The target is the DNA/RNA-binding protein Alba, from the TACK group.

Target sequence: MSKANKKTEEENVAEQKEAAPSAPQKKSEPNVIYIGKKGVMAYVLSAVLQLSQSPFVVLKSRGRAISKAVDVSQVLINRFGDGKYFVKEVNLGTETLQAPDGTSRNVSTIDIVVSKKA

Starting binder: GEEEDEEEDYEKVREIFEEVAEKYGYSPEEVERALRAFQSEGVDYEELRRLSPEQRFALFMYFVEQA

Computed backbone of the complex, before any changes:
């Protein structure tokens, strides 16, 4: 059972305390899921659980993660929604990101609101 | 413990996938495929265990179909 666990998910057990400063503080909404490096299903499950407690969830992503956010919304609706979920709103935008070295760059953003039907 | 929690979580997930597979007539090979896909997706066991039986089936089928 414990063999084959040579994968390096815990390559340094550093717990991934993102060294990046907490620049994006305008995102304190409890119904928000930020789409990052995990697989699509990881975010889908988080969204399923959020929708069990709230009428909607917001999938937020940027740059290369935008395609994944769209995939998350569609898997959520098509495999877990049973006709109850739908995309209520899609907002596109631009965000300025600050690198640790002080440089900045603009990236495209998307917010996908998935809601439960009344 | 922090060090063996991943192995214990893996075993608990295996039990869940085995229950789904037994109920719906899927093979042990399909369970193994689903487990490998589960690990590569970064799915959190704490979230998985909160799913309903129907949601666990949907999750299992998604992973089986990825292989």

All structures and binding outcomes here are computed predictions, not measurements.

## Trial 1: Val43 and Met61

With isoleucine in place of binder Val43 and lysine in place of Met61, the predicted interface becomes much weaker. Ile43, in a loop, meets target Met41, Ala42 and Leu45 just as valine does. Lys61, in helix 4, gives up a faint contact with target Arg79, and binder Glu47 stops packing against target Ser46. These small shifts hardly explain the loss.

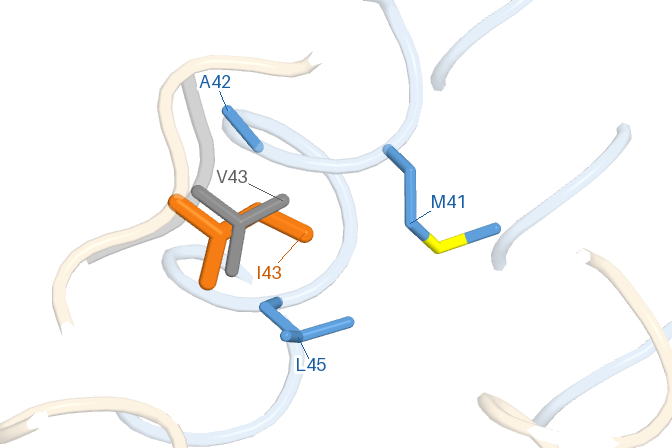
Isoleucine in place of Val43 by target Met41, Ala42 and Leu45, with the old side chain gray, the new orange and the target blue. The close-ups each come from a single predicted structure, whose polar contacts are dashed; the description keeps to bonds found in a majority of the models.

## Trial 2: Glu41 and Met61

The expected consequence of tyrosine in place of Glu41 and phenylalanine in place of Met61 is greatly weakened binding. In the parent (the best design so far), loop residue Glu41 hydrogen-bonds to the backbone of target Gly39, Val40 and Met41. Tyrosine may fit poorly there, but the variant cannot be placed reliably, and either change could be responsible.

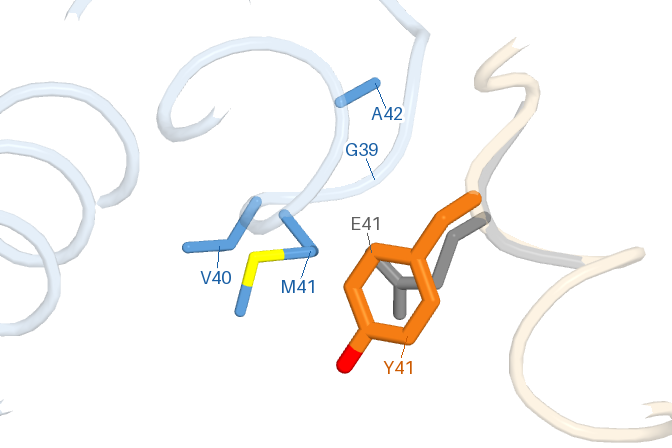
Tyrosine in place of Glu41, overlaid on the parent's pose, by target Gly39 to Ala42.

## Trial 3: Glu41 and Leu59

When you put serine in place of Glu41 and isoleucine in place of Leu59, predicted affinity rises. Ser41 keeps only the backbone-to-backbone hydrogen bond with target Gly39. Ile59, in helix 4, holds target Met41 but releases Leu45, which binder Glu47 now reaches. Shedding a partly buried charge at position 41 may help, though the changes are not separated. Both carry forward.

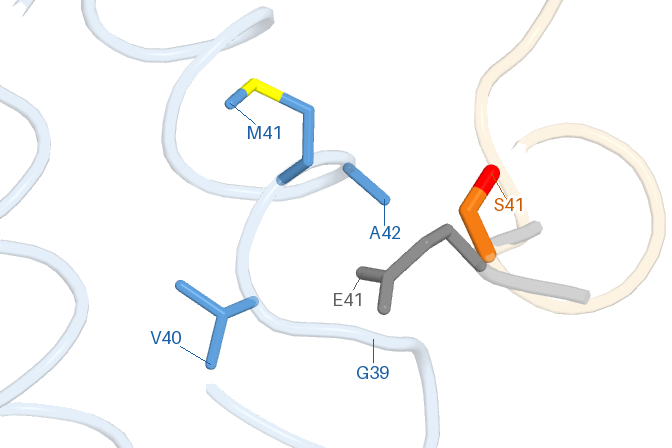
Serine in place of Glu41 by target Gly39 to Ala42.

## Trial 4: Glu47 and Leu48

With leucine in place of Glu47 and serine in place of Leu48, the modelled interface becomes far weaker, and no dependable pose emerges. In the parent, both helix 3 residues touch target Leu45, and Glu47 hydrogen-bonds to target Ser46. Leucine cannot make that bond, while serine offers little nonpolar surface.

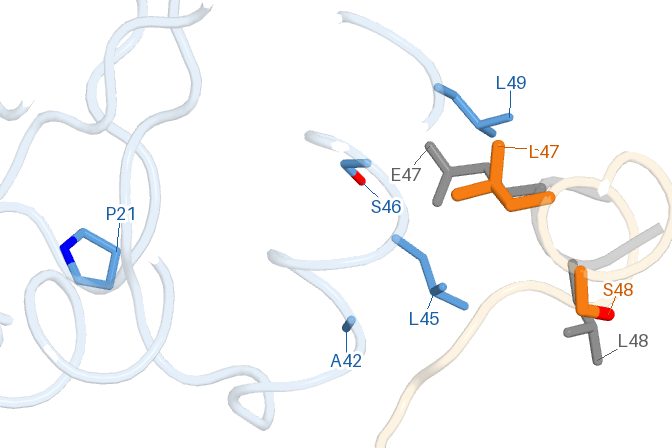
Leucine in place of Glu47 and serine in place of Leu48 by target Ala42, Leu45, Ser46 and Leu49.

## Trial 5: Ser41 and Gln55

The predicted consequence of glutamine in place of Ser41 and arginine in place of Gln55 is weakened binding. Gln41 restores hydrogen bonds to the backbone of target Val40 and Met41. Arg55, in helix 4, trades packing on target Phe80 for a bond to its backbone and contact with target Val48. Extra hydrogen bonds need not pay, since polar groups must shed water to form them.

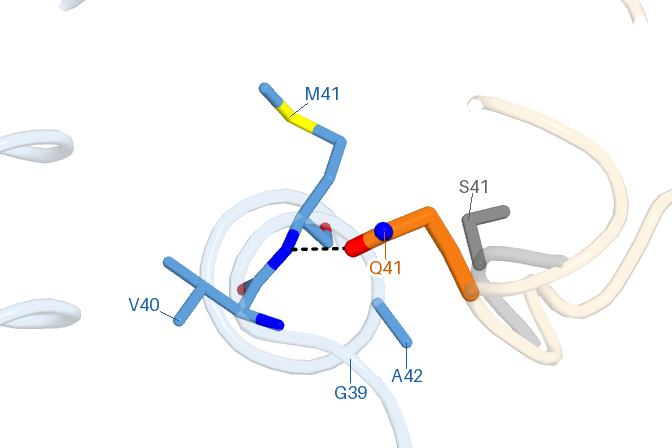
Glutamine in place of Ser41 by target Gly39 to Ala42.

## Trial 6: Ala58

When you put glutamate in place of Ala58, predicted affinity rises. This helix 4 position still rests against target Phe80 and now forms a salt bridge with target Arg79, while binder Glu47 regains packing on target Ser46. Glutamate plausibly suits both neighbours, offering methylenes to the ring and a negative charge to the arginine. Glu58 joins the parent.

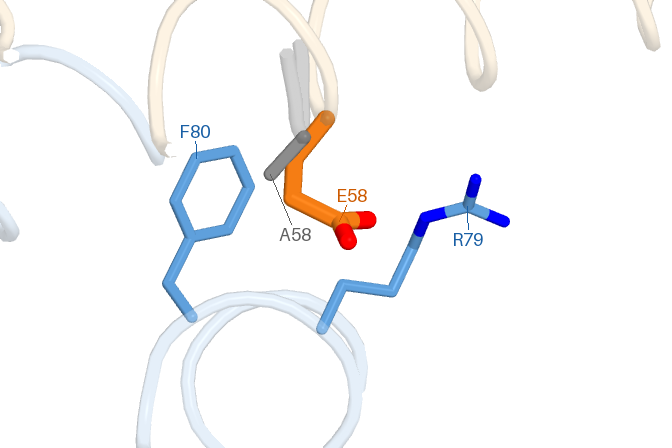
Glutamate in place of Ala58 by target Arg79 and Phe80.

## Trial 7: Leu51, Gln55 and Glu65

With tyrosine in place of Leu51, glutamate in place of Gln55 and glutamine in place of Glu65, the computed interface becomes much weaker. The pose is uncertain, so only the old contacts guide us: loop residue Leu51 with target Leu45 and Leu49, Gln55 with target Phe80, and Glu65's salt bridge from helix 4 to target Arg79. Neutral glutamine cannot preserve that charge pair.

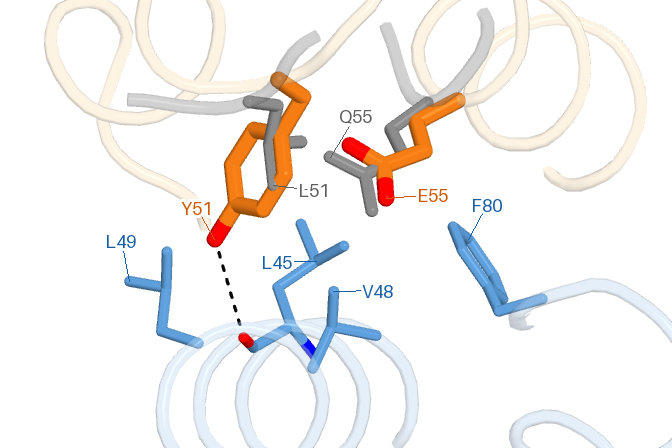
Tyrosine in place of Leu51 and glutamate in place of Gln55 by target Leu45, Val48, Leu49 and Phe80.

## Trial 8: Leu48

The expected consequence of valine in place of Leu48 is sharply weakened binding. Both residues only graze target Leu45, although binder Glu47 loses packing on target Ser46. Direct contacts explain little. Valine is shorter and less comfortable in helices, so leucine may be supporting the binder's own shape.

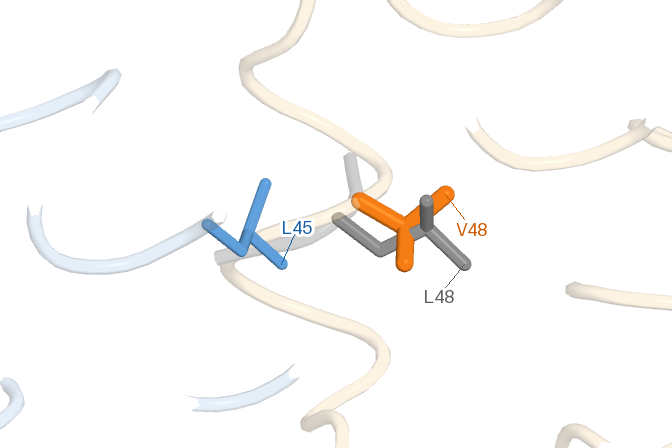
Valine in place of Leu48 by target Leu45.

## Trial 9: Val43 and Gln55

When you put isoleucine in place of Val43 and valine in place of Gln55, predicted affinity falls steeply. The parent's Val43 sits against target Met41 and Ala42, and its Gln55 against target Phe80, but the variant has no trustworthy pose. Ile43 has now appeared in two large losses, though never alone.

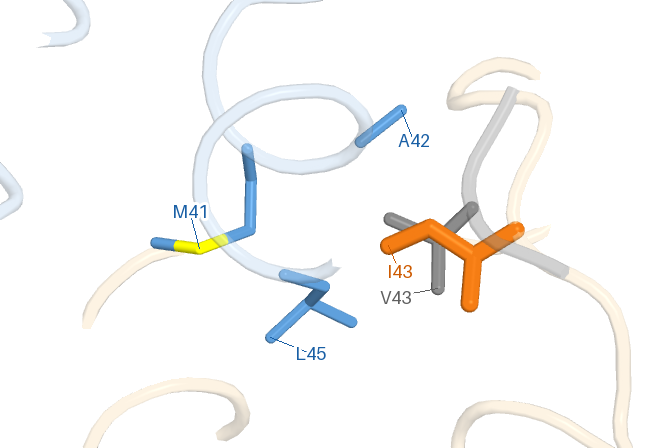
Isoleucine in place of Val43 by target Met41, Ala42 and Leu45.

## Trial 10: Ser41

With glutamine in place of Ser41, the predicted interface becomes weaker. Gln41 keeps the backbone bond to target Gly39, packs against that residue and adds bonds to the backbone of target Val40 and Met41. This isolated change favors serine in this parent, for reasons the added contacts do not reveal.

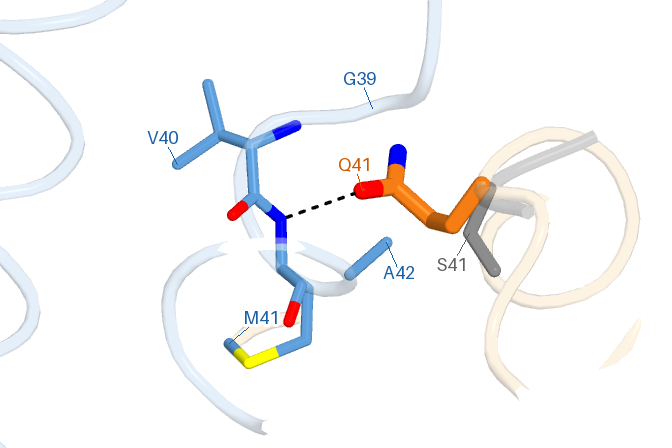
Glutamine in place of Ser41 by target Gly39 to Ala42.

## Trial 11: Glu2, Asp44 and Phe63

The modelled consequence of alanine in place of Glu2, glutamate in place of Asp44 and tyrosine in place of Phe63 is greatly weakened binding, with no settled pose. In the parent, Glu2 in helix 1 has no lasting target contact, loop residue Asp44 brushes target Leu45, and Phe63 in helix 4 lies against target Met41. A hydroxyl may be unwelcome beside that methionine, but this remains a guess.

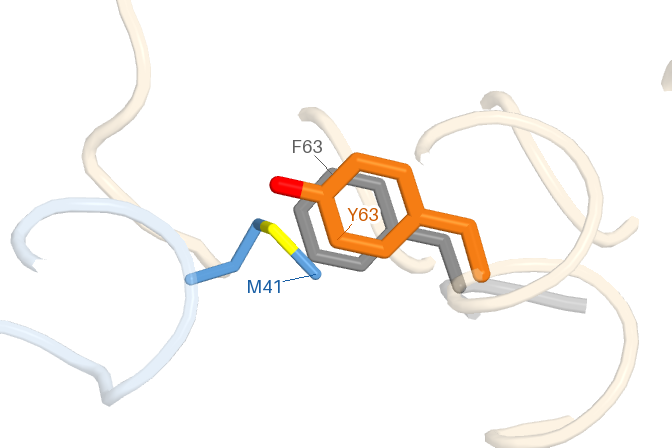
Tyrosine in place of Phe63 by target Met41.

## Trial 12: Arg50, Gln55 and Glu58

When you put lysine in place of Arg50, isoleucine in place of Gln55 and lysine in place of Glu58, predicted affinity falls a long way. Lys50, in helix 3, keeps contact with target Leu49, and Ile55 adds target Val48 to Phe80. Lys58 switches its salt bridge from target Arg79 to Asp82. A positive charge near Arg79 is a plausible cost, though it is not isolated.

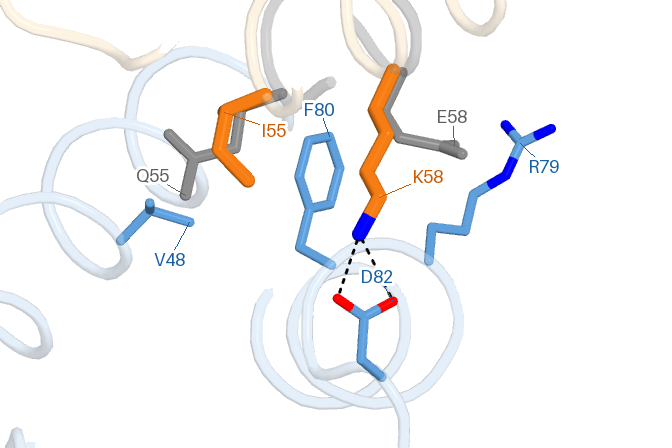
Lysine in place of Glu58 and isoleucine in place of Gln55 by target Val48, Arg79, Phe80 and Asp82.

## Trial 13: Ser41, Glu47 and Phe63

With glutamine in place of Ser41, valine in place of Glu47 and leucine in place of Phe63, the computed interface becomes far weaker. Gln41 again adds bonds to the target backbone. However, Val47 loses target Ser46, Leu63 no longer holds target Met41, and binder Leu51 leaves target Leu49. Both polar and nonpolar contacts suffer, so blame cannot be assigned.

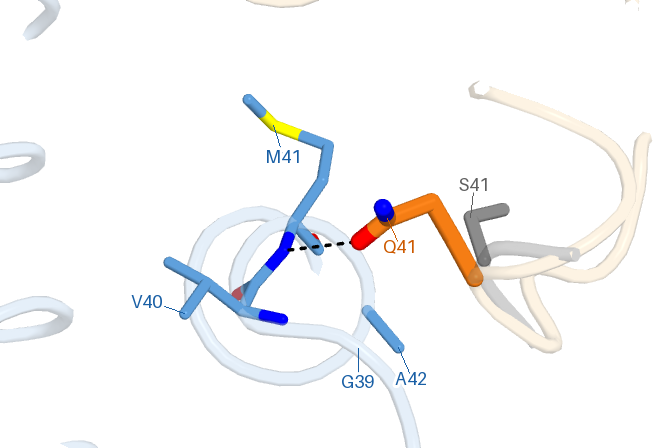
Glutamine in place of Ser41 by target Gly39 to Ala42.

## Trial 14: Glu47 and Met61

The predicted consequence of alanine in place of Glu47 and phenylalanine in place of Met61 is severely weakened binding. Alanine loses the hydrogen bond to target Ser46 and scarcely reaches target Leu45 and Leu49. Phe61, like methionine, only skims target Arg79, making position 47 the likelier cause.

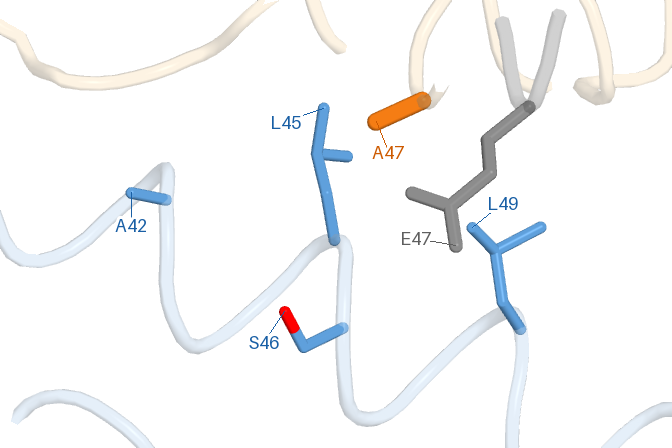
Alanine in place of Glu47 by target Ala42, Leu45, Ser46 and Leu49.

## Trial 15: Val43 and Leu48

When you put tryptophan in place of Val43 and histidine in place of Leu48, expected affinity drops sharply. Trp43 adds target Leu45 to Met41 and Ala42, and His48 meets that leucine more fully. The contacts do not explain the loss, although the two rings may strain the binder's loop and helix 3.

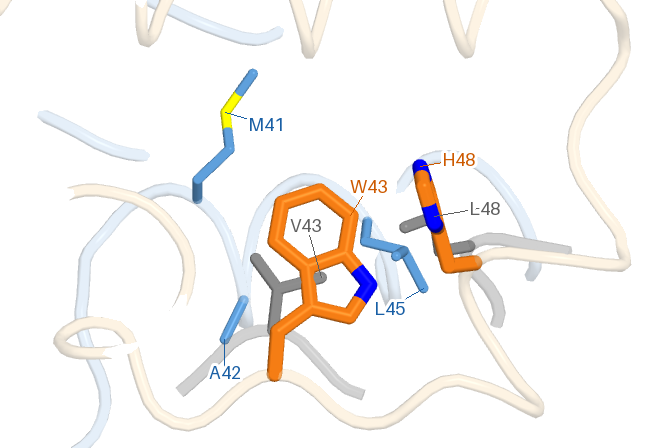
Tryptophan in place of Val43 and histidine in place of Leu48, with the parent overlaid on the new pose, by target Met41, Ala42 and Leu45.

## Trial 16: Glu47

With valine in place of Glu47, the predicted interface becomes much weaker. Valine retains target Leu45 and Leu49 but cannot hydrogen-bond to target Ser46. Binder Leu51 also loses target Leu49, while Val43 gains target Leu45. In this parent, nonpolar packing apparently cannot replace glutamate's reach and polar tip.

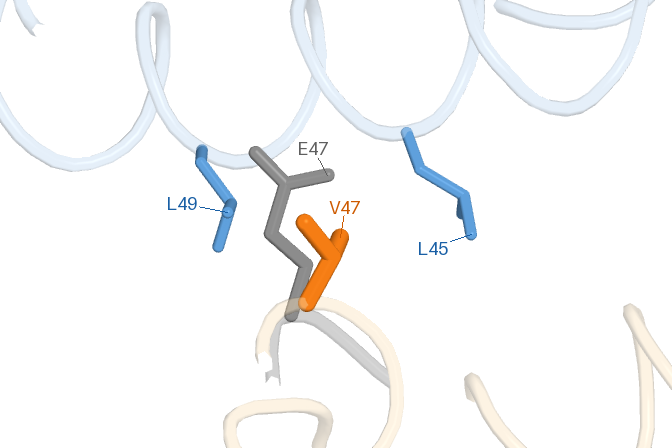
Valine in place of Glu47, with the parent overlaid on the new pose, by target Leu45 and Leu49.

## Trial 17: Ile59, Met61 and Tyr62

The expected consequence of alanine in place of Ile59, lysine in place of Met61 and tryptophan in place of Tyr62 is strengthened binding. Trp62, in helix 4, keeps tyrosine's contacts with target Met41, Val75 and Arg79 and adds Val40. Ala59 largely withdraws from target Met41 and Phe80, perhaps making room for the larger ring, while Lys61 remains marginal. No change can be credited alone, and all three carry forward.

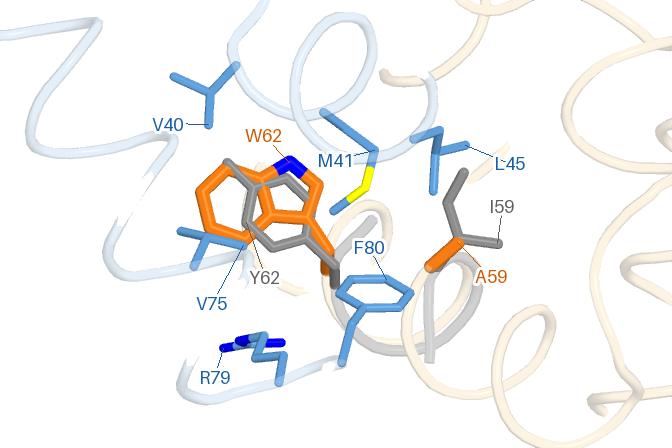
Tryptophan in place of Tyr62 and alanine in place of Ile59 by target Val40, Met41, Leu45, Val75, Arg79 and Phe80.

## Trial 18: Leu48, Leu51 and Glu65

When you put histidine in place of Leu48, glutamine in place of Leu51 and leucine in place of Glu65, predicted affinity falls steeply, and the binder's placement becomes unreliable. Two leucines near target Leu45 turn polar, and target Arg79 loses its acidic partner. Either mismatch could contribute.

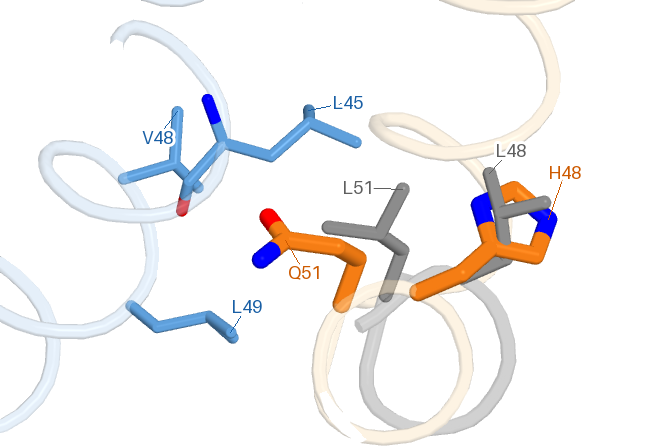
Glutamine in place of Leu51 and histidine in place of Leu48, overlaid on the parent's pose, by target Leu45, Val48 and Leu49.

## Trial 19: Ser41 and Glu47

With glutamine in place of Ser41 and valine in place of Glu47, the modelled interface stays about as strong. Gln41 adds its bonds to the target backbone, Val47 exchanges target Ser46 for Leu45, and binder Trp62 loses target Val40. Each change was unfavorable alone in the previous parent, so their effects seem to depend on context. The parent is kept.

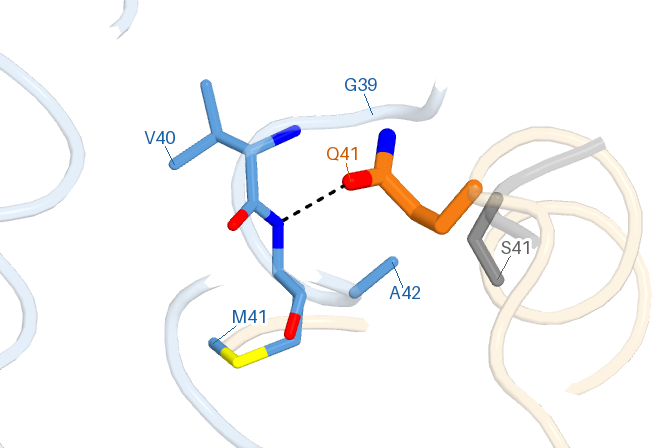
Glutamine in place of Ser41 by target Gly39 to Ala42.

## What the predictions favor

The best design comes from trial 17 and carries Ser41, Glu58, Ala59, Lys61 and Trp62. It has a confidently modelled interface and is predicted to bind far better than the starting binder.

Final binder: GEEEDEEEDYEKVREIFEEVAEKYGYSPEEVERALRAFQSSGVDYEELRRLSPEQRFEAFKWFVEQA

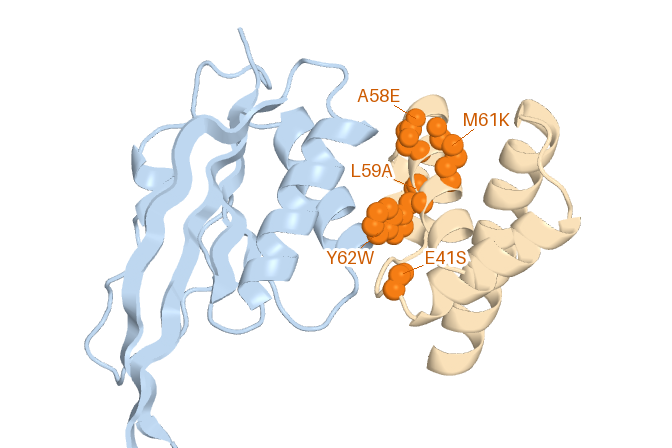
The final complex, with the target pale blue, the binder pale orange and side chains that differ from the start as orange spheres.

The predictions favor nonpolar cover for the target's helical surface. Binder Val43 and Leu51 meet target Leu45, and Phe63 meets target Met41. A large aromatic at binder position 62, alongside a small residue at 59, spans target Val40, Met41, Val75 and Arg79. Binder Leu48 is worth keeping despite its slight contact.

Around this patch, they favor long polar side chains that also pack: binder Arg50 against target Leu49, and Gln55 and Glu58 against target Phe80. Acids suit the region near target Arg79, although only binder Glu65 retains its salt bridge in the final model. Binder Glu47 supplies a hydrogen bond to target Ser46, and a small serine at position 41 suffices for the backbone bond to target Gly39.

Avoid valine at binder position 48, and be wary of replacing Ser41 or Glu47, whose importance varies with context. On evidence from combined changes only, also avoid enlarging Val43, placing lysine at 58, or replacing Leu51, Phe63 or Glu65.